# An antibody Fv against a molybdopterin synthase sulfur carrier

A glycine near the end of a helix marked this binding site, leaving the backbone exposed where other residues would carry a side chain. The target was the molybdopterin synthase sulfur carrier subunit from Actinomyces. All structures and effects of sequence changes were inferred from computer predictions, not measured.

Target sequence: MSPTPPISIEVHYFAAAAEAAGRPQERLEVASGTTLAGLREALAGRGLEMATVVGVSTFLVNSLSTPSDSLTPLEEGDRVDVLPPFAGG

Starting Fv: VH: EVQLLESGPGLVKPSQTLSLTCTVSGGSISNRFYEWSWIRQHPGKGLEWIGYILGLVITIYNPSLKSRVAMSVDTSKNQFSLTLSSVTAADTAVYYCARFDTLDPGSQIWGQGTLVTVSS VL: DIQMTQSPSSLSASVGDRVTIACRASQSVDNDLNWYQQKPGKAPKLLIYAASSLNSGVPSRFSGSGSGTDFTLTISSVRPEDFATYFCQQDLGTPYTFGQGTKVDIK

Here is the predicted structure of the unmutated complex.
């Protein structure tokens, strides 16, 4: 009957991701059932700079390295870290 | 031609919940770059951004309203909606729905606006 | 929140006058600054985005300038259809915020 309420997650942005997001972290309400892949797509929708950064970033969900195309649903209170690559020397 | 039209009651009593729906015609609501937004304008005053749903996934509210506001989308009806609870006379305003495009800042579509009056 | 302050709140102009409206942000918004025109009973219409980019269909007498915290909308030679209220708005970050508006009246 009623749609499932959104979930609240924390997203932490590092290096170029923080620059693209304009902040080091934020709490977002996302649609229930959103996967990491879905979140990545949604973050890319915030603008070209974010789209570029998330396209090359590694993701942690609750401190565990997680494939950016993971279809496992996120849960209330999850922490997602967005880690863009660092240039190697 | 994409068009947005606000609908809902024009008069709401204090302490009740204001409910508005924006119907999108001439195009799909489903797009990851679209901010499906609500903006209101108090009588004789400036504009206040209420919030948006980005890509049908991320919802962000104005912190000044976040305890009272909820937004939702119904893809089967091509609509997005706003509720604002516990209204007072301060919530009297013209309410606009709008589509902003994060890849094309010049591409904005606004509804015509609907006046909601909060009065006994 | 980023506060947007416009000056003046109102002004009177004759057709052909140069009109300048200022907008100041409480912190840098880079070039993420939009200008809108609004006529009574109508939704706002986007004139300028990204501080200085003229939107499609907007007459070239409108221009925007500035970056960071200080921005200006200029109408080089005011026409009768330009008597309206003008708003600046930042979209660097949420909540998006608007200036209080500048009403441009016929003298």
């Amino acid at each position: 009957m009623s749609p499932t309420p959104p979930i609240s997650i924390e997203v932490h942005y590092f290096a170029a991701a923080a620059e693209a997001a304009g902040r080091p972290q934020e709490r977002l309400e996302v649609a229930s059932g959103t996967t990491l892949a879905g979140l990545r797509e949604a973050l890319a929708g915030r603008g070209l700079e974010m789209a570029t950064v998330v396209g090359v970033s590694t993701f942690l969900v609750n401190s565990l390295s997680t494939p950016s195309d993971s279809l496992t649903p996120l849960e209330e209170g999850d922490r997602v870290d967005v880690l863009p690559p660092f240039a190697g020397g | 031609e994409v068009q947005l039209l606000e609908s809902g009651p024009g008069l709401v009593k204090p302490s009740q919940t204001l409910s508005l729906t924006c119907t999108v015609s001439g195009g799909s609501i489903s797009n990851r770059f679209y901010e499906w937004s609500w903006i209101r304008q108090h009588p004789g005053k400036g504009l206040e951004w209420i919030g948006y749903i980005l890509g049908l996934v991320i919802t962000i509210y104005n912190p000044s309203l976040k305890s009272r506001v909820a937004m939702s989308v119904d893809t089967s009806k091509n609509q997005f909606s706003l509720t604002l609870s516990s209204v007072t006379a301060a919530d009297t305003a013209v309410y606009y729905c709008a589509r902003f495009d994060t890849l094309d800042p010049g591409s904005q579509i606004w509804g015509q606006g609907t006046l909601v009056t909060v009065s006994s | 929140d980023i506060q947007m302050t416009q000056s003046p709140s109102s002004l009177s102009a004759s057709v052909g006058d140069r009109v300048t409206i200022a907008c100041r942000a409480s912190q840098s918004v880079d070039n993420d600054l939009n200008w809108y025109q609004q006529k009574p009973g109508k939704a706002p219409k986007l004139l300028i985005y990204a501080a200085s980019s003229l939107n499609s269909g907007v007459p070239s007498r409108f221009s925007g300038s500035g970056s960071g915290t200080d921005f200006t909308l200029t109408i080089s030679s005011v026409r009768p259809e330009d008597f309206a209220t003008y708003f600046c708005q930042q979209d660097l970050g949420t909540p998006y915020t608007f200036g209080q508006g500048t009403k441009v009246d016929i003298k």

Numbering is sequential along each chain. Heavy-chain Phe33, Leu54 and Thr102 surrounded that glycine, target Gly45, while the CDR-H2 backbone paired with a neighbouring target strand. Each mutant was compared with the parent, meaning the best design so far.

## The loops over the helix

The first mutant combined heavy-chain F33Y, L54F and T102E with light-chain G93E, and was expected to reduce affinity sharply. The original heavy-chain residues all rested on target Gly45, with Thr102 hydrogen-bonded to its backbone, whereas light-chain Gly93 only grazed target Arg23. The mutant could not be placed reliably. Larger side chains may have crowded the helix, but no single replacement could be blamed.

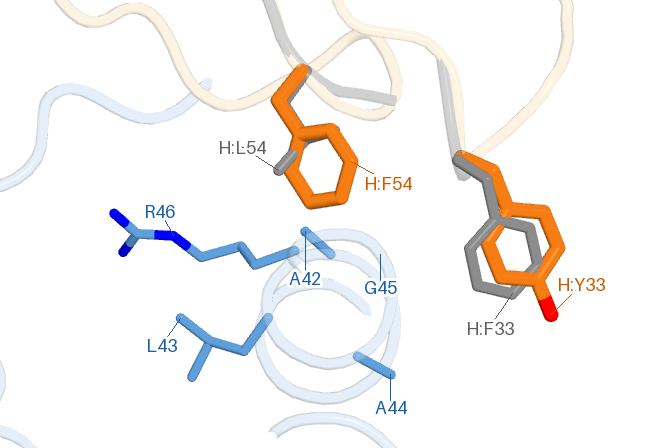
Heavy-chain F33Y and L54F are laid onto the parent's pose, with old side chains gray, new ones orange and target Ala42 through Arg46 blue. The close-ups each come from a single predicted structure, whose polar contacts are dashed; some don't hold up in repeat predictions, and the text doesn't count them.

Heavy-chain R32T brought a large predicted reduction in affinity. Arginine had formed a salt bridge with target Glu41, and with threonine no dependable binding arrangement emerged. A short, neutral side chain presumably could not replace that charge pairing.

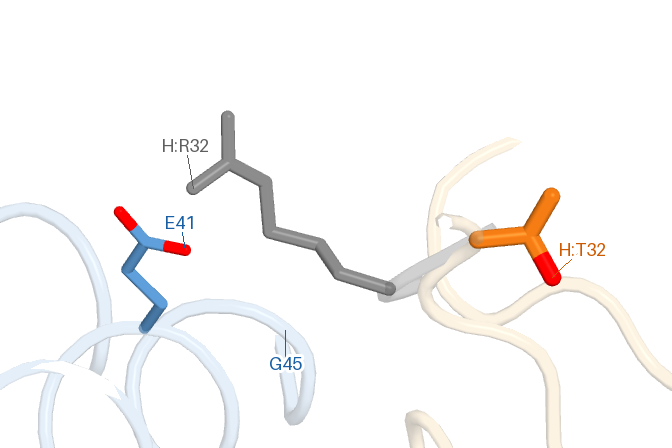
Heavy-chain R32T is shown with target Glu41 and Gly45.

## CDR-H2 along the strand

Heavy-chain T59L was expected to enhance affinity greatly, and this mutant became the parent. The backbone hydrogen bond to target Glu29 persisted, while leucine added packing against Glu29 and Val30. Its longer, nonpolar side chain probably covered strand surface that threonine had left open. Elsewhere, heavy-chain Leu103 gained contact with target Gly47, and heavy-chain Ile60 eased away from target Leu28.

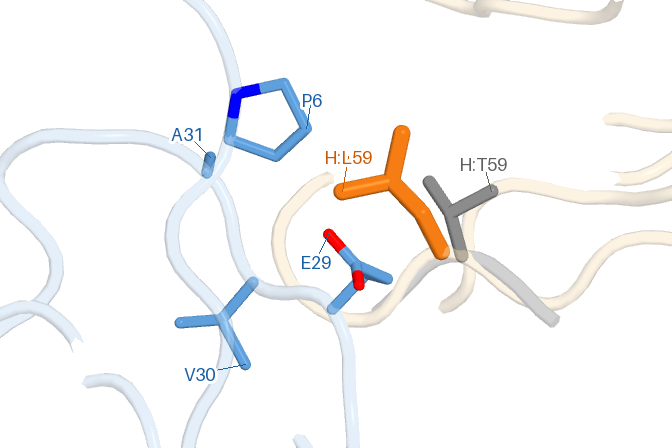
Heavy-chain T59L appears beside target Pro6, Glu29, Val30 and Ala31.

Together, heavy-chain L54W, V57W, I60Y and T102D were expected to reduce affinity severely. Val57 had fitted against target Val30, Thr34 and Ala42 while making a backbone hydrogen bond to Ala31. Leu54 and Thr102 had met the helix, and Ile60 had been marginal. The mutant's placement was uncertain, perhaps because the tryptophans needed more room than the helix and strand allowed.

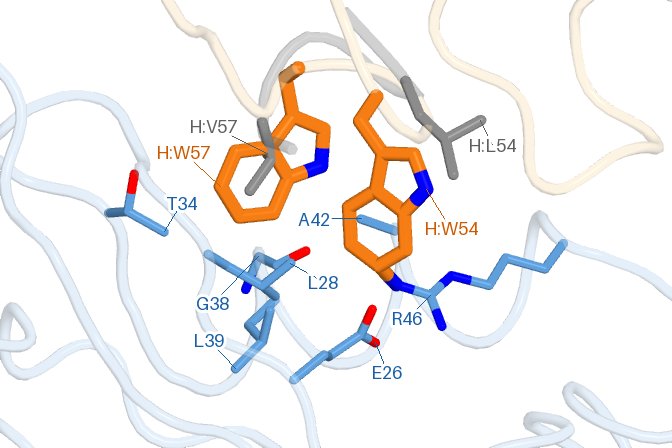
Heavy-chain V57W and L54W are drawn with target residues including Thr34, Ala42 and Arg46.

## CDR-H1 and the light chain

Heavy-chain R32K came with light-chain S53N, D91T and T94H. The combination was expected to enhance affinity, and all four replacements were carried forward. Lysine kept the salt bridge to target Glu41 and the packing on Gly45 that arginine made in the parent, but dropped its contact with Ala44. The light-chain positions made no consistent target contact before or after, so the contacts did not reveal the source of the gain.

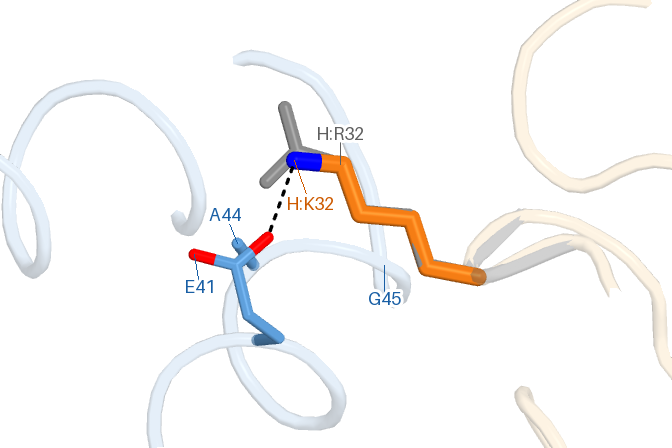
Heavy-chain R32K is shown with target Glu41, Ala44 and Gly45.

With heavy-chain E35Q, predicted affinity was reduced. Neither glutamate nor its neutral amide consistently touched the target from this CDR-H1 position, yet heavy-chain Thr102 lost its packing against target Arg46. Removing the charge may have shifted the neighbouring loop.

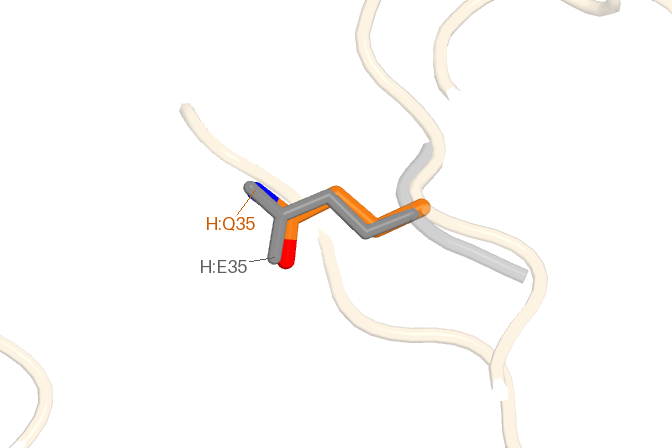
Heavy-chain E35Q is shown, with no target residue close enough to draw.

Light-chain V29I was expected to leave affinity about the same and was not kept. It added one carbon to a CDR-L1 side chain that had no lasting contact with the target in either form.

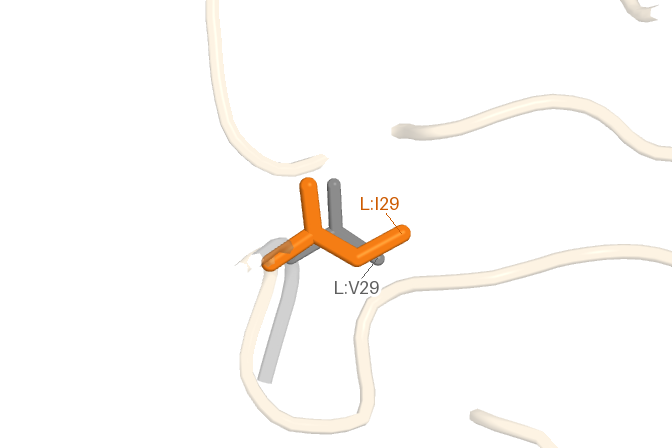
Light-chain V29I appears without nearby target residues.

## The nonpolar contacts around the helix

A mutant carrying heavy-chain L54G, I58L, L59G and L103V was expected to reduce affinity greatly. In the parent, Ile58 lay against target Leu28, Ala42 and Leu43. Heavy-chain Leu59 by now reached target Pro6 as well as the strand, and heavy-chain Leu103 covered target Gly47 and Leu48. No convincing complex emerged. The glycines probably removed packing on both helix and strand and loosened CDR-H2, although their effects were not isolated.

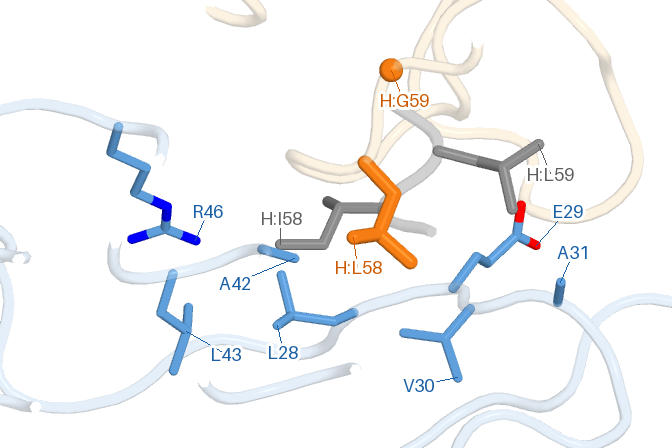
Heavy-chain I58L and L59G are drawn with target Leu28 through Ala31, Ala42, Leu43 and Arg46.

For heavy-chain L54D, the expected reduction in affinity was large. Leucine had packed against target Gly45 and Arg46, whereas aspartate formed a salt bridge with Arg46. Heavy-chain Lys32, Ile58 and Thr102 also lost packing against target Gly45, Leu43 and Arg46, respectively. An exposed ion pair competes with water, and this one apparently could not repay the lost fit.

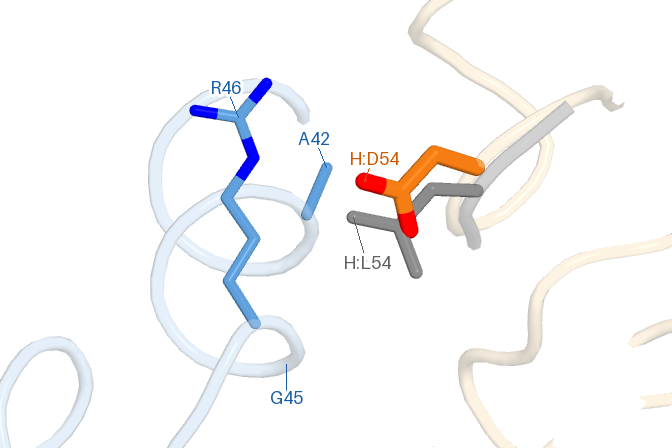
Heavy-chain L54D appears beside target Ala42, Gly45 and Arg46.

Heavy-chain F33M was expected to reduce affinity. The ring had rested on target Gly45, but methionine settled against Glu41 and Ala42. Heavy-chain Lys32 lost both its salt bridge and its packing, and heavy-chain Leu59 left target Pro6. A flat ring likely suited the bare glycine surface better than a flexible chain did.

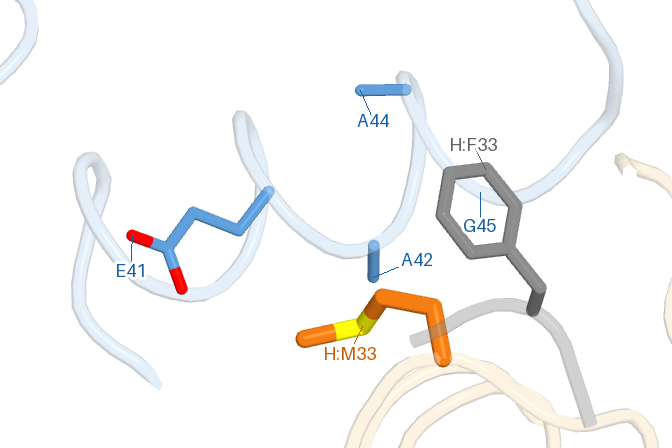
Heavy-chain F33M is shown with target Glu41, Ala42, Ala44 and Gly45.

## The outskirts of CDR-L3 and CDR-H3

Predicted affinity hardly moved with light-chain P95A, so the parent stayed. Neither proline nor alanine engaged the target steadily. Heavy-chain Leu59 again lost target Pro6, suggesting that this particular contact mattered little.

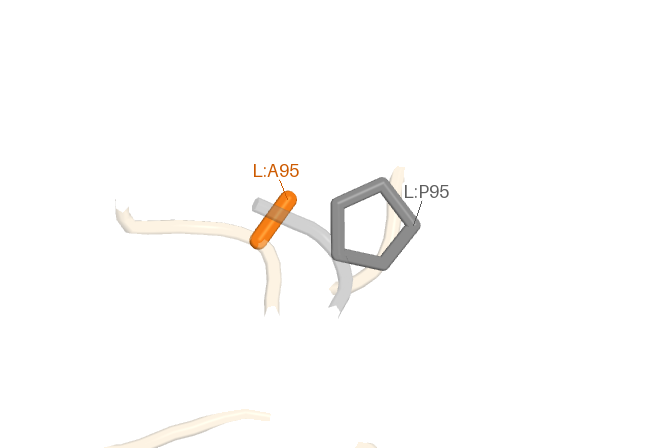
Light-chain P95A is drawn with no target residue in range.

Heavy-chain S107D was expected to have little effect on affinity and was set aside. This CDR-H3 position lacked a regular target partner before and after, so the new negative charge probably had little to act on.

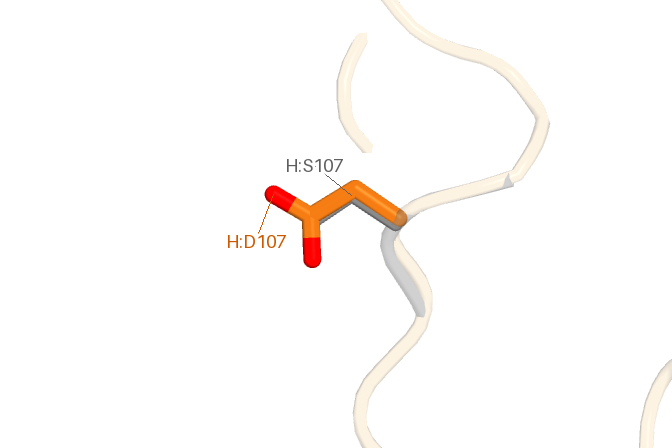
Heavy-chain S107D is shown without neighbouring target residues.

## The heavy-chain face across helix and strand

Combining heavy-chain F33L, L54M, L59F and I60L was expected to reduce affinity steeply. Leu33 added contacts with target Glu41 and Ala42, Met54 with target Ala42, and Phe59 with target Ala31, while Leu60 merely brushed target Arg46. However, heavy-chain Lys32 lost its salt bridge and packing, and heavy-chain Ile58 lost target Leu43. The new contacts apparently did not compensate for those disturbed.

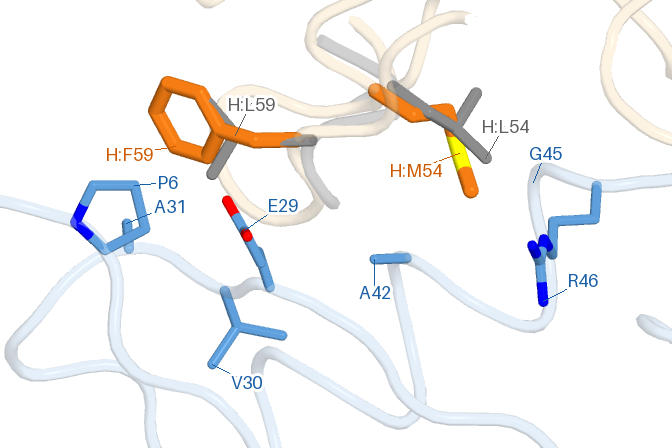
Heavy-chain L59F and L54M appear with target Pro6, Glu29 through Ala31, Ala42, Gly45 and Arg46.

Heavy-chain L103P left expected affinity essentially unchanged and was not adopted. Proline kept the contact with target Leu48 but not Gly47, while heavy-chain Phe33 also reached Leu48. This CDR-H3 position seemed to tolerate a more compact nonpolar residue.

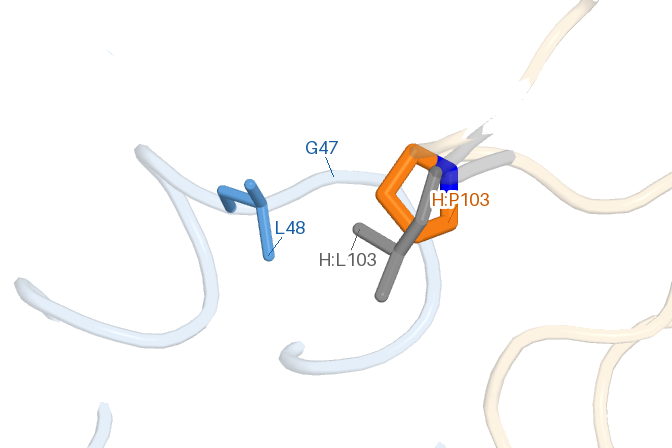
Heavy-chain L103P is drawn beside target Gly47 and Leu48.

## Where strand and helix meet

Heavy-chain I58N was expected to reduce affinity greatly. Isoleucine had bridged target Leu28 on the strand and Ala42 and Leu43 on the helix, whereas the asparagine mutant had no trustworthy pose. Those nonpolar side chains presumably offered an amide nothing in exchange for its hydrogen bonds to water.

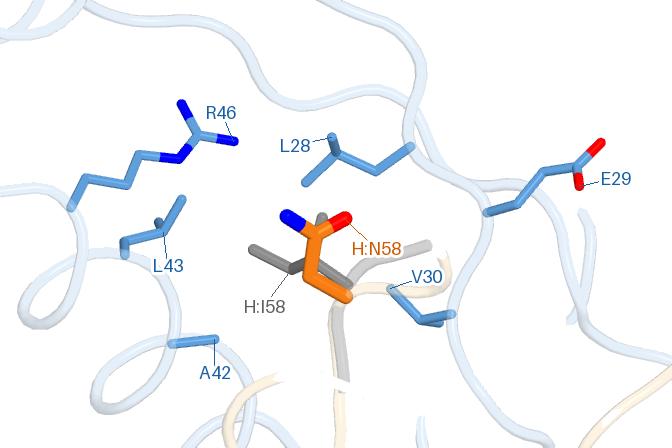
Heavy-chain I58N is shown among target residues including Leu28, Ala42 and Leu43.

Heavy-chain I58D likewise gave a large predicted reduction in affinity. With aspartate replacing the isoleucine in that hydrophobic patch, the complex could not be modelled with confidence. Burying a charge is costly, and both single replacements pointed to a need for nonpolar packing here.

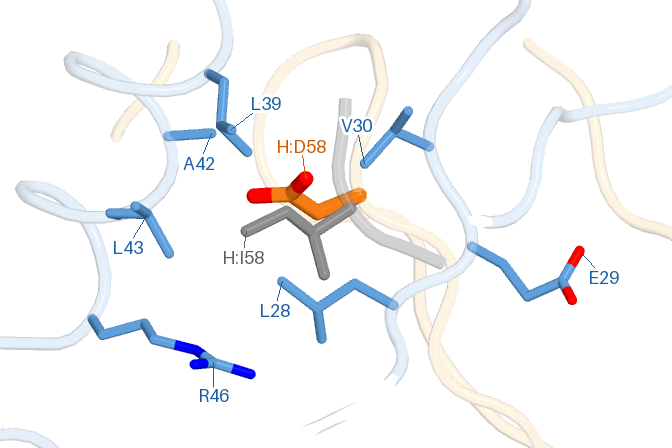
Heavy-chain I58D is laid onto the parent's pose near target Leu28, Leu39, Ala42 and Leu43.

On its own, heavy-chain L54F was expected to reduce affinity sharply. Phenylalanine kept the contacts with target Gly45 and Arg46 and added Ala42, and heavy-chain Lys66 gained a salt bridge with target Glu29. As with aspartate, however, heavy-chain Lys32 and Ile58 lost target Gly45 and Leu43, respectively. Leucine's size and shape may have been what let its neighbours seat properly.

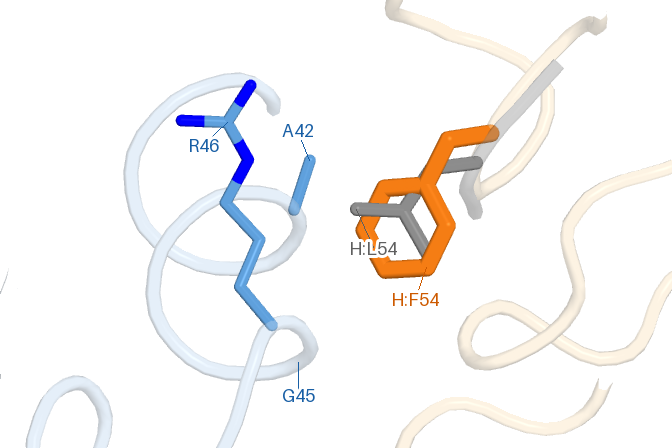
Heavy-chain L54F appears with target Ala42, Gly45 and Arg46.

Heavy-chain I58V, L59A, I60F and L103I were jointly expected to reduce affinity severely. The first two shortened side chains that had covered the hydrophobic patch and the strand. The others enlarged a marginal residue and changed the branching beside target Leu48. No reliable pose resulted, so the cause was unresolved, but staying nonpolar was evidently not enough.

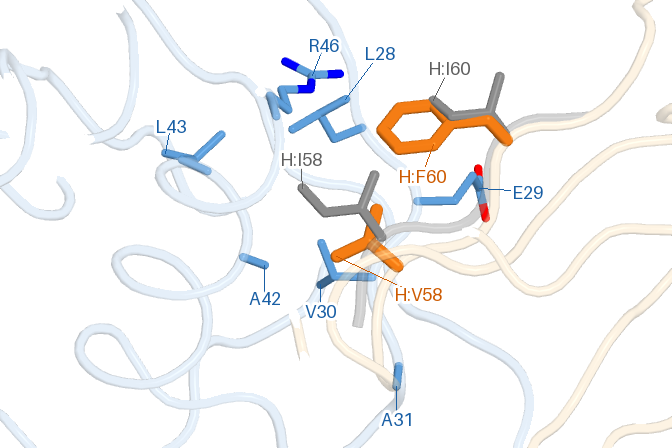
Heavy-chain I58V and I60F are laid onto the parent's pose near target Leu28 through Ala31, Ala42, Leu43 and Arg46.

## The whole interface

The best design carried heavy-chain R32K and T59L with light-chain S53N, D91T and T94H. Together these were expected to enhance affinity greatly over the starting Fv, and the interface was predicted with confidence.

Final Fv: VH: EVQLLESGPGLVKPSQTLSLTCTVSGGSISNKFYEWSWIRQHPGKGLEWIGYILGLVILIYNPSLKSRVAMSVDTSKNQFSLTLSSVTAADTAVYYCARFDTLDPGSQIWGQGTLVTVSS VL: DIQMTQSPSSLSASVGDRVTIACRASQSVDNDLNWYQQKPGKAPKLLIYAASNLNSGVPSRFSGSGSGTDFTLTISSVRPEDFATYFCQQTLGHPYTFGQGTKVDIK

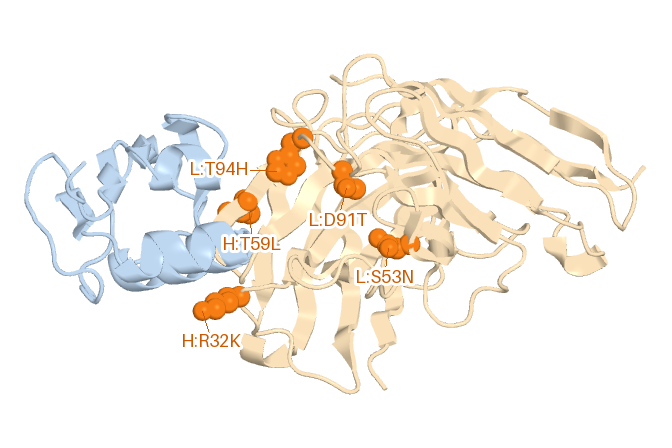
The final complex is shown with the target pale blue, the binder pale orange and side chains that differ from the start as orange spheres.

The predictions favored a heavy chain that held strand and helix together. Along the strand, heavy-chain Val57 and Leu59 combined nonpolar packing with backbone hydrogen bonds to target Ala31 and Glu29, and Leu59 gave the only gain traced to a single replacement. Heavy-chain Ile58 supplied the hydrophobic link between target Leu28 and Leu43.

Over the helix, the favored heavy-chain residues were a long, positive side chain at 32 for target Glu41, and phenylalanine at 33 and leucine at 54 against target Gly45. Heavy-chain Thr102 hydrogen-bonded to that glycine's backbone, though it was never replaced alone, and either leucine or proline served at heavy-chain 103.

The predictions argued against polar residues at heavy-chain 58, an acid or aromatic ring at 54, removing the charge at 32 or 35, and changing several packing residues at once. They also gave no reason to pursue a new contact at the expense of the existing fit around the helix.